# Shaping a minibinder against an excisionase-family DNA binding domain

A phenylalanine flanked by leucines and isoleucines marks the helical part of this binding site, just beyond a short strand. The target is an excisionase-family DNA binding domain from Bacteroidales, and its partner is a 72-residue minibinder that meets it with two helices and a strand.

Target sequence: MGIQELLNSNRNVSITISAIELKEFANILIDEAVARFTPHEETYLTVFQASKRLGVDRSTLWRWDKENYLKTIKIGSKVRYRLSDIEKILEGQA

Starting binder: SPENSPEFRLRRRLLIGGREVMAKVRREAEEEGIEEEGGEPYVTFPFNPKEESPSALFLRYFLLYIFAKRNQ

Predicted complex (target, then binder):
Amino acid sequence: MGIQELLNSNRNVSITISAIELKEFANILIDEAVARFTPHEETYLTVFQASKRLGVDRSTLWRWDKENYLKTIKIGSKVRYRLSDIEKILEGQA
Amino acid sequence: SPENSPEFRLRRRLLIGGREVMAKVRREAEEEGIEEEGGEPYVTFPFNPKEESPSALFLRYFLLYIFAKRNQ
Repeated sequence: MGIQELLNSNRNVSITISAIELKEFANILIDEAVARFTPHEETYLTVFQASKRLGVDRSTLWRWDKENYLKTIKIGSKVRYRLSDIEKILEGQA
Repeated sequence: SPENSPEFRLRRRLLIGGREVMAKVRREAEEEGIEEEGGEPYVTFPFNPKEESPSALFLRYFLLYIFAKRNQ
């Protein structure tokens, strides 16, 4: 039985889980929450968010990616931008 | 506002659920006389994928995490 079949089930089941792996996962979530509220946390923006923040359209963002001026990041099948990269561009526009 | 974002609400519920699940792990370790840090117990949880509790949500994401990790 695959994981999606289990998660889509309408039945109560009993799952037996390693306490060590549970502790590791819980700590990962806590660490992510702490990191999110620190200044060095990397934030990823969508194409729409990057366009609005930089004041440019999608065609400009596409060209900048090809020119290596502002590279995209792939997360799964989705295109994202590093906020830190965008902020470097904005600081240079002084 | 940030506290109204779907991501923030999901993260908050996952943290709450994680604390609830780990509290159960600690109680069962104490009942067996095993120190939480020194034990290697397996814990059995009732799990209903359609339950909207923080514990069920946490366990759902934990299962997804474990399967993704083991498929690397």

Every structure here, and every rise, fall or tie, is computed rather than measured. Each round mutates the reference, meaning the best design so far, and mutations carry forward only when the variant beats it.

## Round 1

If F58I is made, does predicted binding suffer? No, it holds steady. Phe58, on the binder's second helix, lies against the target's Leu22, Phe25, Ala26 and Leu29, whereas isoleucine only grazes Phe25 and Leu29. New contacts from the binder's first helix may compensate.

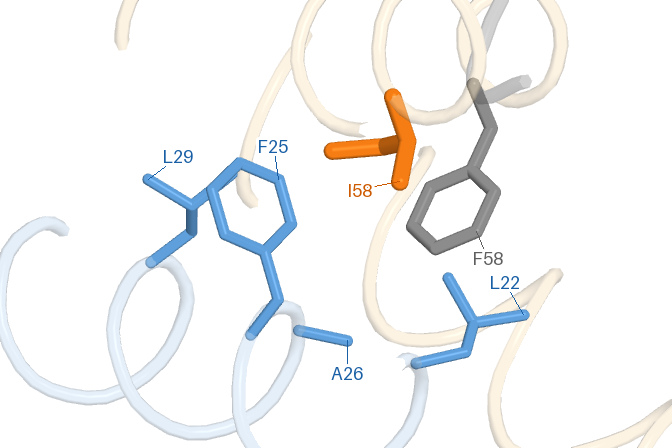
F58I is shown with the old side chain in gray, the new in orange, and target Leu22, Phe25, Ala26 and Leu29 in blue. The close-ups each come from a single predicted structure, whose polar contacts are dashed; the text counts only contacts that most of the models share.

## Round 2

Is P41I expected to enhance or reduce affinity? Neither. In the loop before the binder's strand, isoleucine does what proline does, touching the target's Ala19 and sharing a backbone hydrogen bond with it.

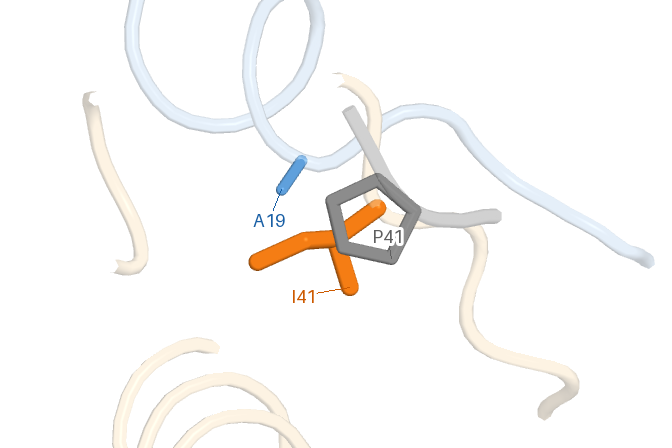
P41I appears beside target Ala19, with the old binder laid onto the new pose.

## Round 3

Where does K50I/R60H land relative to the reference? On par, by prediction. In a binder loop, Ile50 keeps the target's Asn10 but releases Asn8 and Ser9. On the second helix, His60 still touches target Leu7 but lacks arginine's hydrogen bond to its backbone, so that bond seems dispensable.

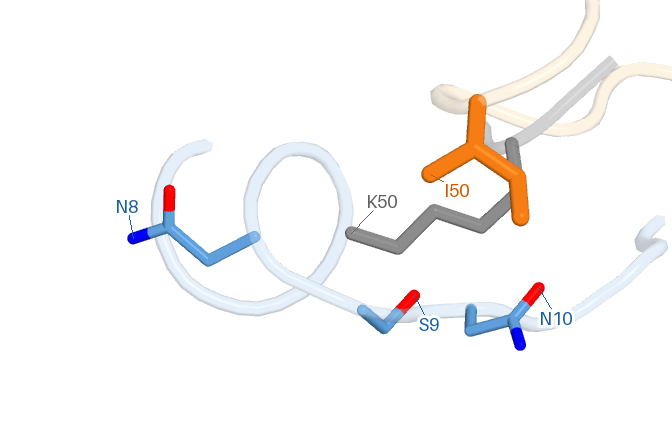
K50I is shown near target Asn8, Ser9 and Asn10.

## Round 4

Does F8L/R11L reduce affinity? No, modelled affinity increases, and this variant becomes the reference. On the binder's first helix, Phe8 and Arg11 only brush the target's Phe37 and Ala33, respectively. Leu8 now settles against target Arg36 and Phe37, and Leu11 against Glu32 and Ala33.

Leucine favors helices and probably suits this surface, where even the charged residues offer nonpolar stems. Binder Lys69 also gains a salt bridge to target Glu21. Neither mutation can be credited alone.

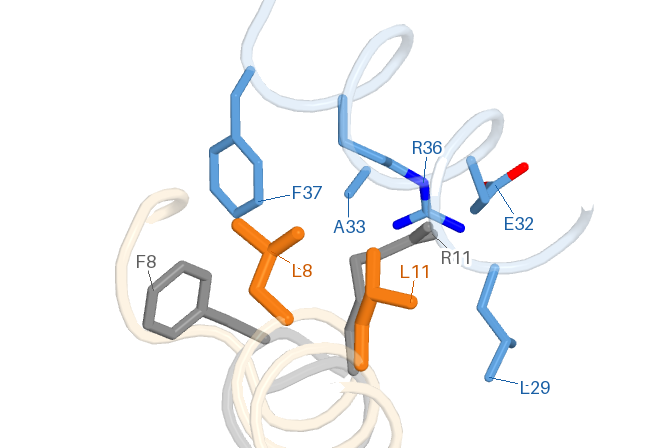
F8L/R11L is shown with target Leu29, Glu32, Ala33, Arg36 and Phe37.

## Round 5

Does P41F give the target a stronger partner than the reference? Yes, a far stronger one is predicted, and the mutation is kept. Binder Phe41 has the same contact and backbone hydrogen bond with target Ala19 as proline.

Elsewhere, the binder's Phe47, Pro49 and Leu63 gain the target's Leu6, Ser9 and Leu7, respectively, while binder Glu40 leaves Ser18 and Ile20. The binder may be seated differently, but the contacts at position 41 do not explain so large a gain.

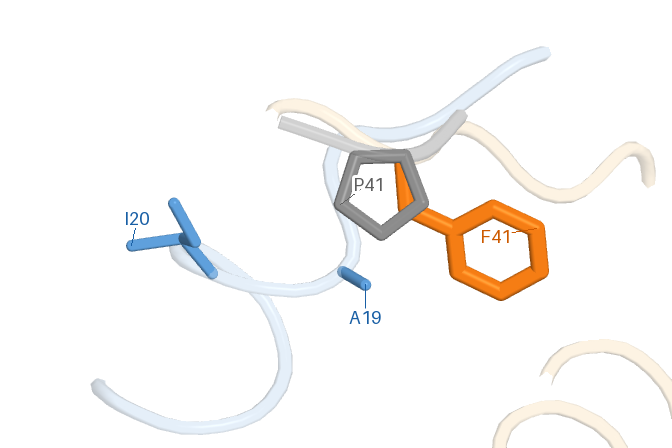
P41F is shown beside target Ala19 and Ile20.

## Round 6

If G18A/K50Q is made, does binding suffer? No, it is predicted to hold steady. Ala18 gives the binder's first helix a faint touch on target Ala26 and Leu29. Gln50 keeps target Asn10 and adds a hydrogen bond to the backbone of Ser9, without evident benefit.

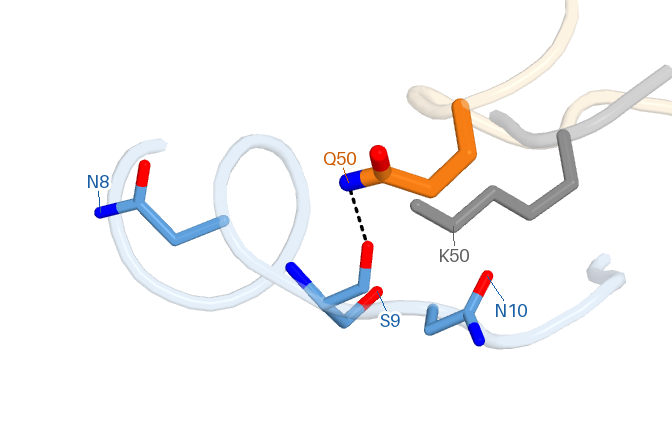
K50Q appears with target Asn8, Ser9 and Asn10.

## Round 7

Is R12K/Y42Q expected to enhance or reduce affinity? To reduce it sharply. In the reference, first-helix Arg12 rests on target Phe37, and Tyr42 on the binder's strand covers target Thr16, Ile17 and Ser18. The variant cannot be placed reliably. Losing the broad aromatic cover may matter, but either mutation could be responsible.

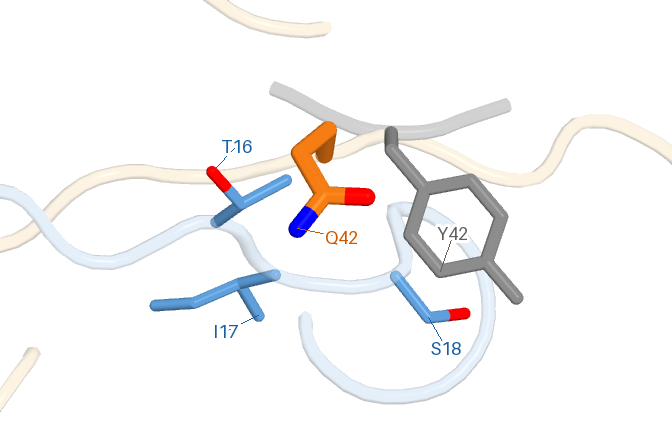
Y42Q is shown near target Thr16, Ile17 and Ser18, with the variant laid onto the earlier design's pose.

## Round 8

Where does L59Y land relative to the reference? Far below it in predicted binding. Leu59, on the binder's second helix, touches Ile15 on the target's strand, while tyrosine finds no lasting contact. The space probably accommodates leucine's shape better than a long, rigid ring.

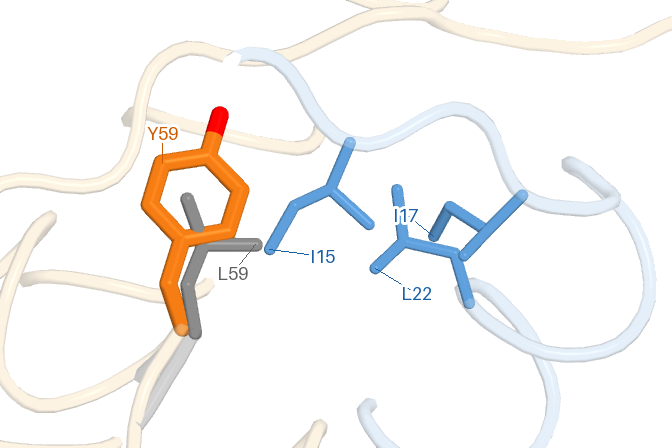
L59Y is shown with target Ile15, Ile17 and Leu22.

## Round 9

Does F62D reduce affinity? No, computed affinity seems steady. Phe62 on the binder's second helix spans target Ile17, Glu21, Leu22 and Phe25, and aspartate retains only Phe25. That is a surprising tie in so oily a patch. Binder Leu63 reaches target Ile15 and Ile17, and Lys69 pairs with target Glu21, which may offset the loss.

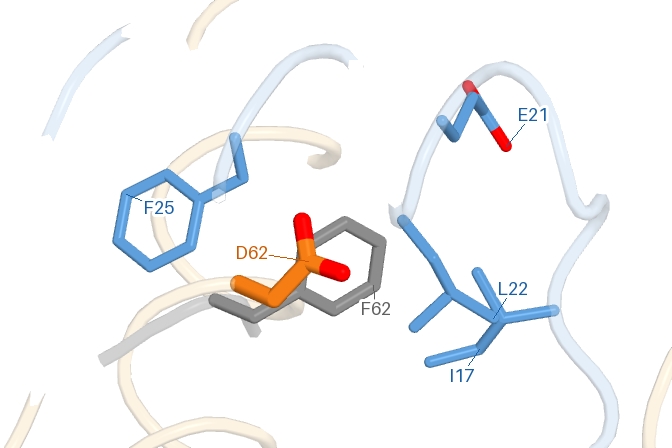
F62D appears among target Ile17, Glu21, Leu22 and Phe25.

## Round 10

Does F58K/L59M give the target a stronger partner? No, a far weaker one is predicted, with no dependable bound arrangement. In the reference, binder Phe58 meets the target helix from Leu22 to Leu29, and Leu59 meets target Ile15. Burying lysine's charge is plausibly costly, but position 59 is also sensitive, so the cause stays open.

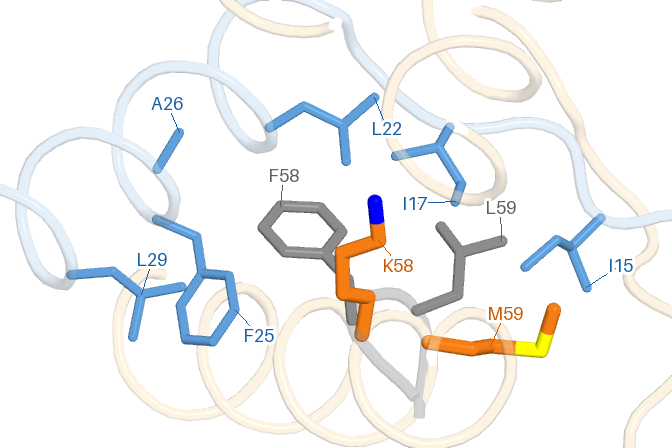
F58K/L59M is laid onto the earlier design's pose beside target Ile15, Ile17, Leu22, Phe25, Ala26 and Leu29.

## Round 11

If F62V is made, does predicted binding suffer? Yes, severely. Binder Val62 still reaches target Ile17, Leu22 and Phe25, losing only Glu21. Aspartate gives up more and yet ties, so neither contacts nor hydrophobicity explain this drop.

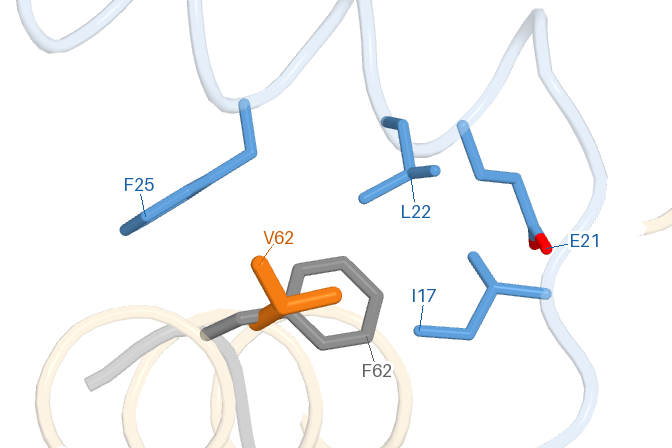
F62V is shown with target Ile17, Glu21, Leu22 and Phe25.

## Round 12

Is M22L/F45M expected to enhance or reduce affinity? To reduce it. On the binder's first helix, the new leucine keeps methionine's contacts with target Leu22 and Lys23. On the strand, Met45 keeps its backbone bond to target Ile15, but its side chain shifts from target Leu22 to Ile17. This may loosen the core, though neither mutation is tested alone.

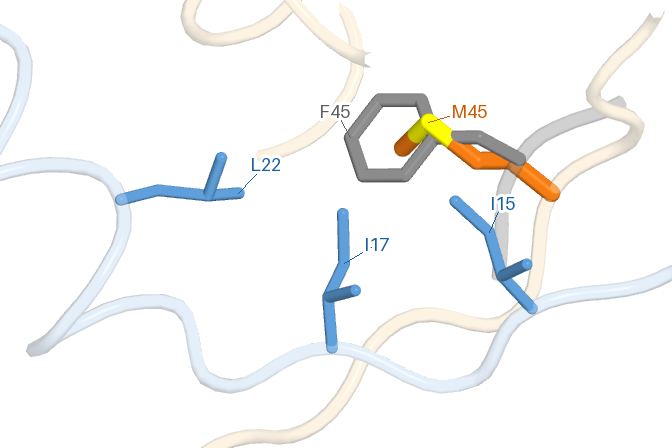
F45M appears beside target Ile15, Ile17 and Leu22.

## Round 13

Where does V21D/L59F land relative to the reference? Far below it, by prediction. Before the change, first-helix Val21 touches target Leu22, and binder Leu59 touches target Ile15. Afterward, the binder's placement is too uncertain to read. A charge against leucine could hurt, as could another ring at position 59.

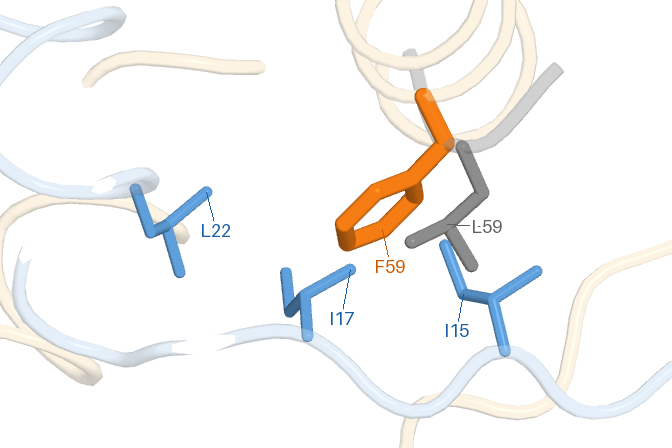
L59F is shown near target Ile15, Ile17 and Leu22.

## Round 14

Does F45W/I66A reduce affinity? Yes, modelled affinity falls steeply. Binder Trp45 preserves the backbone bond to target Ile15 but loses Leu22, and Ala66 on the second helix no longer reaches target Glu21. Too much bulk at one site, too little at the other, or both may be the cause.

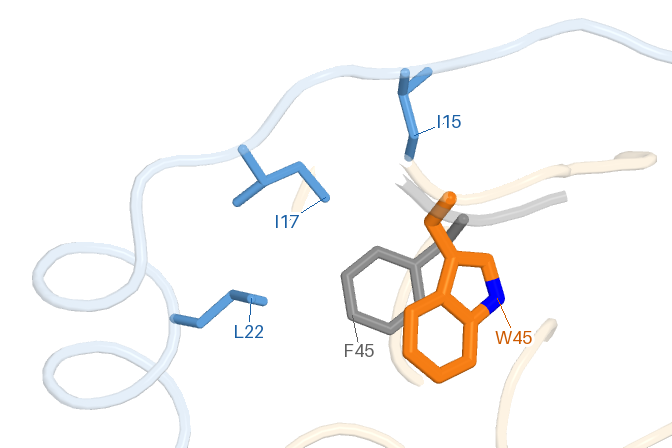
F45W is shown with target Ile15, Ile17 and Leu22.

## Round 15

Does E51D/F67D give the target a stronger partner? Yes, a stronger one is predicted, and both mutations join the reference. Binder loop position 51 makes no lasting target contact with either side chain. On the second helix, Phe67 leans on target Ile3 and Gln4, while Asp67 keeps Ile3 and hydrogen-bonds to Gln4. That polar match is a plausible reason, although E51D may contribute indirectly.

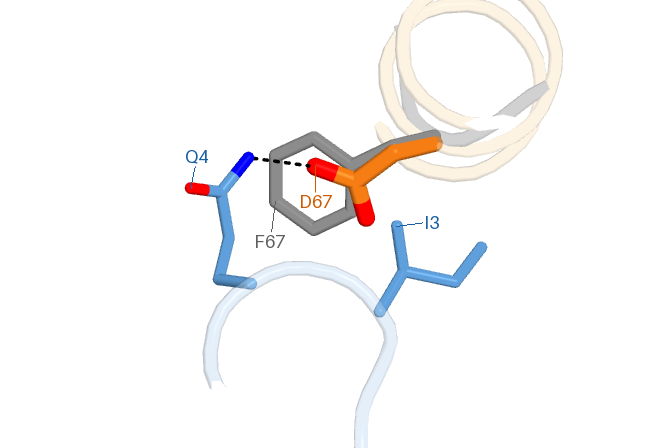
F67D appears beside target Ile3 and Gln4.

## Round 16

If F47L/L63K is made, does predicted binding suffer? Yes, greatly, and no trustworthy complex emerges. In the reference, Phe47 on the binder's strand nestles among target Leu6, Leu7, Val13 and Ile15, and second-helix Leu63 also touches Leu7. Shrinking one side chain while charging the other probably disrupts this nonpolar cluster.

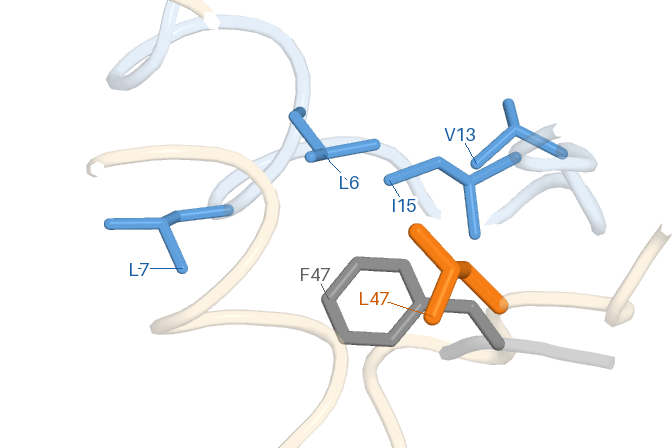
F47L is shown among target Leu6, Leu7, Val13 and Ile15.

## Round 17

Is F47Y expected to enhance or reduce affinity? To reduce it. Binder Tyr47 keeps target Val13 and Ile15, including the backbone bond to Val13, but loses Leu6 and Leu7. The only addition is a hydroxyl, which suggests a nonpolar pocket closely fitted to phenylalanine.

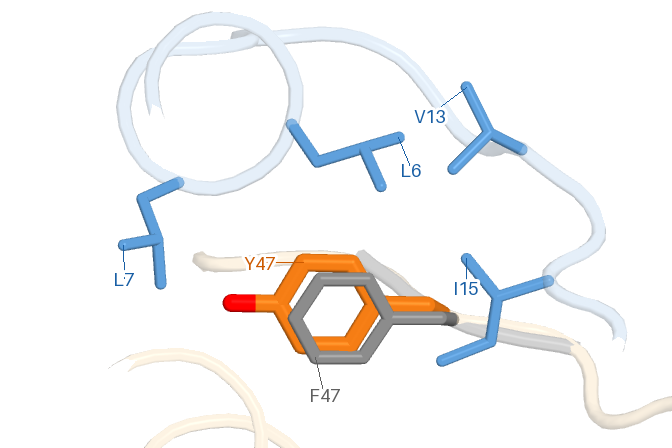
F47Y appears with target Leu6, Leu7, Val13 and Ile15.

## Which design comes out best?

The reference from round 15 does. It carries F8L/R11L/P41F/E51D/F67D and is predicted to bind far better than the start, with a confidently modelled interface.

Final binder: SPENSPELRLLRRLLIGGREVMAKVRREAEEEGIEEEGGEFYVTFPFNPKDESPSALFLRYFLLYIDAKRNQ

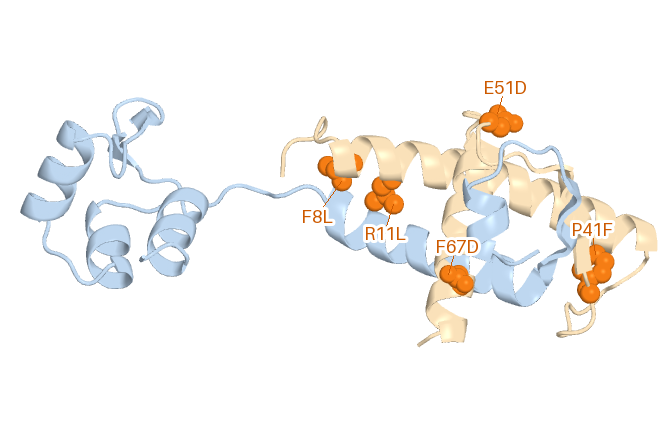
The final complex shows the target in pale blue and the binder in pale orange, with side chains that differ from the start as orange spheres.

## What does this target want from a binder?

The predictions favor a paired strand surrounded by well-fitted nonpolar side chains. Binder positions 41, 43, 45 and 47 form backbone hydrogen bonds with target Ala19, Ile17, Ile15 and Val13. Phenylalanine is favored at 41, where isoleucine adds nothing, and at 47, where even tyrosine costs. Tyr42 and Phe45 look worth keeping, though they change only alongside other mutations.

On the binder's first helix, the predictions favor leucines at 8 and 11 together, facing the target from Glu32 to Phe37. On the second, they favor Leu59 against target Ile15 and accept phenylalanine or isoleucine at 58. Asp67, introduced with Asp51, offers a polar partner for target Gln4. Binder positions 50 and 60 appear tolerant.

The clearest things to avoid in the binder are tyrosine at 59 or 47 and valine at 62, even though aspartate is tolerated there. Charges at the nonpolar positions 21, 58 and 63 also look risky, since each accompanies a large predicted loss, though always with a second mutation.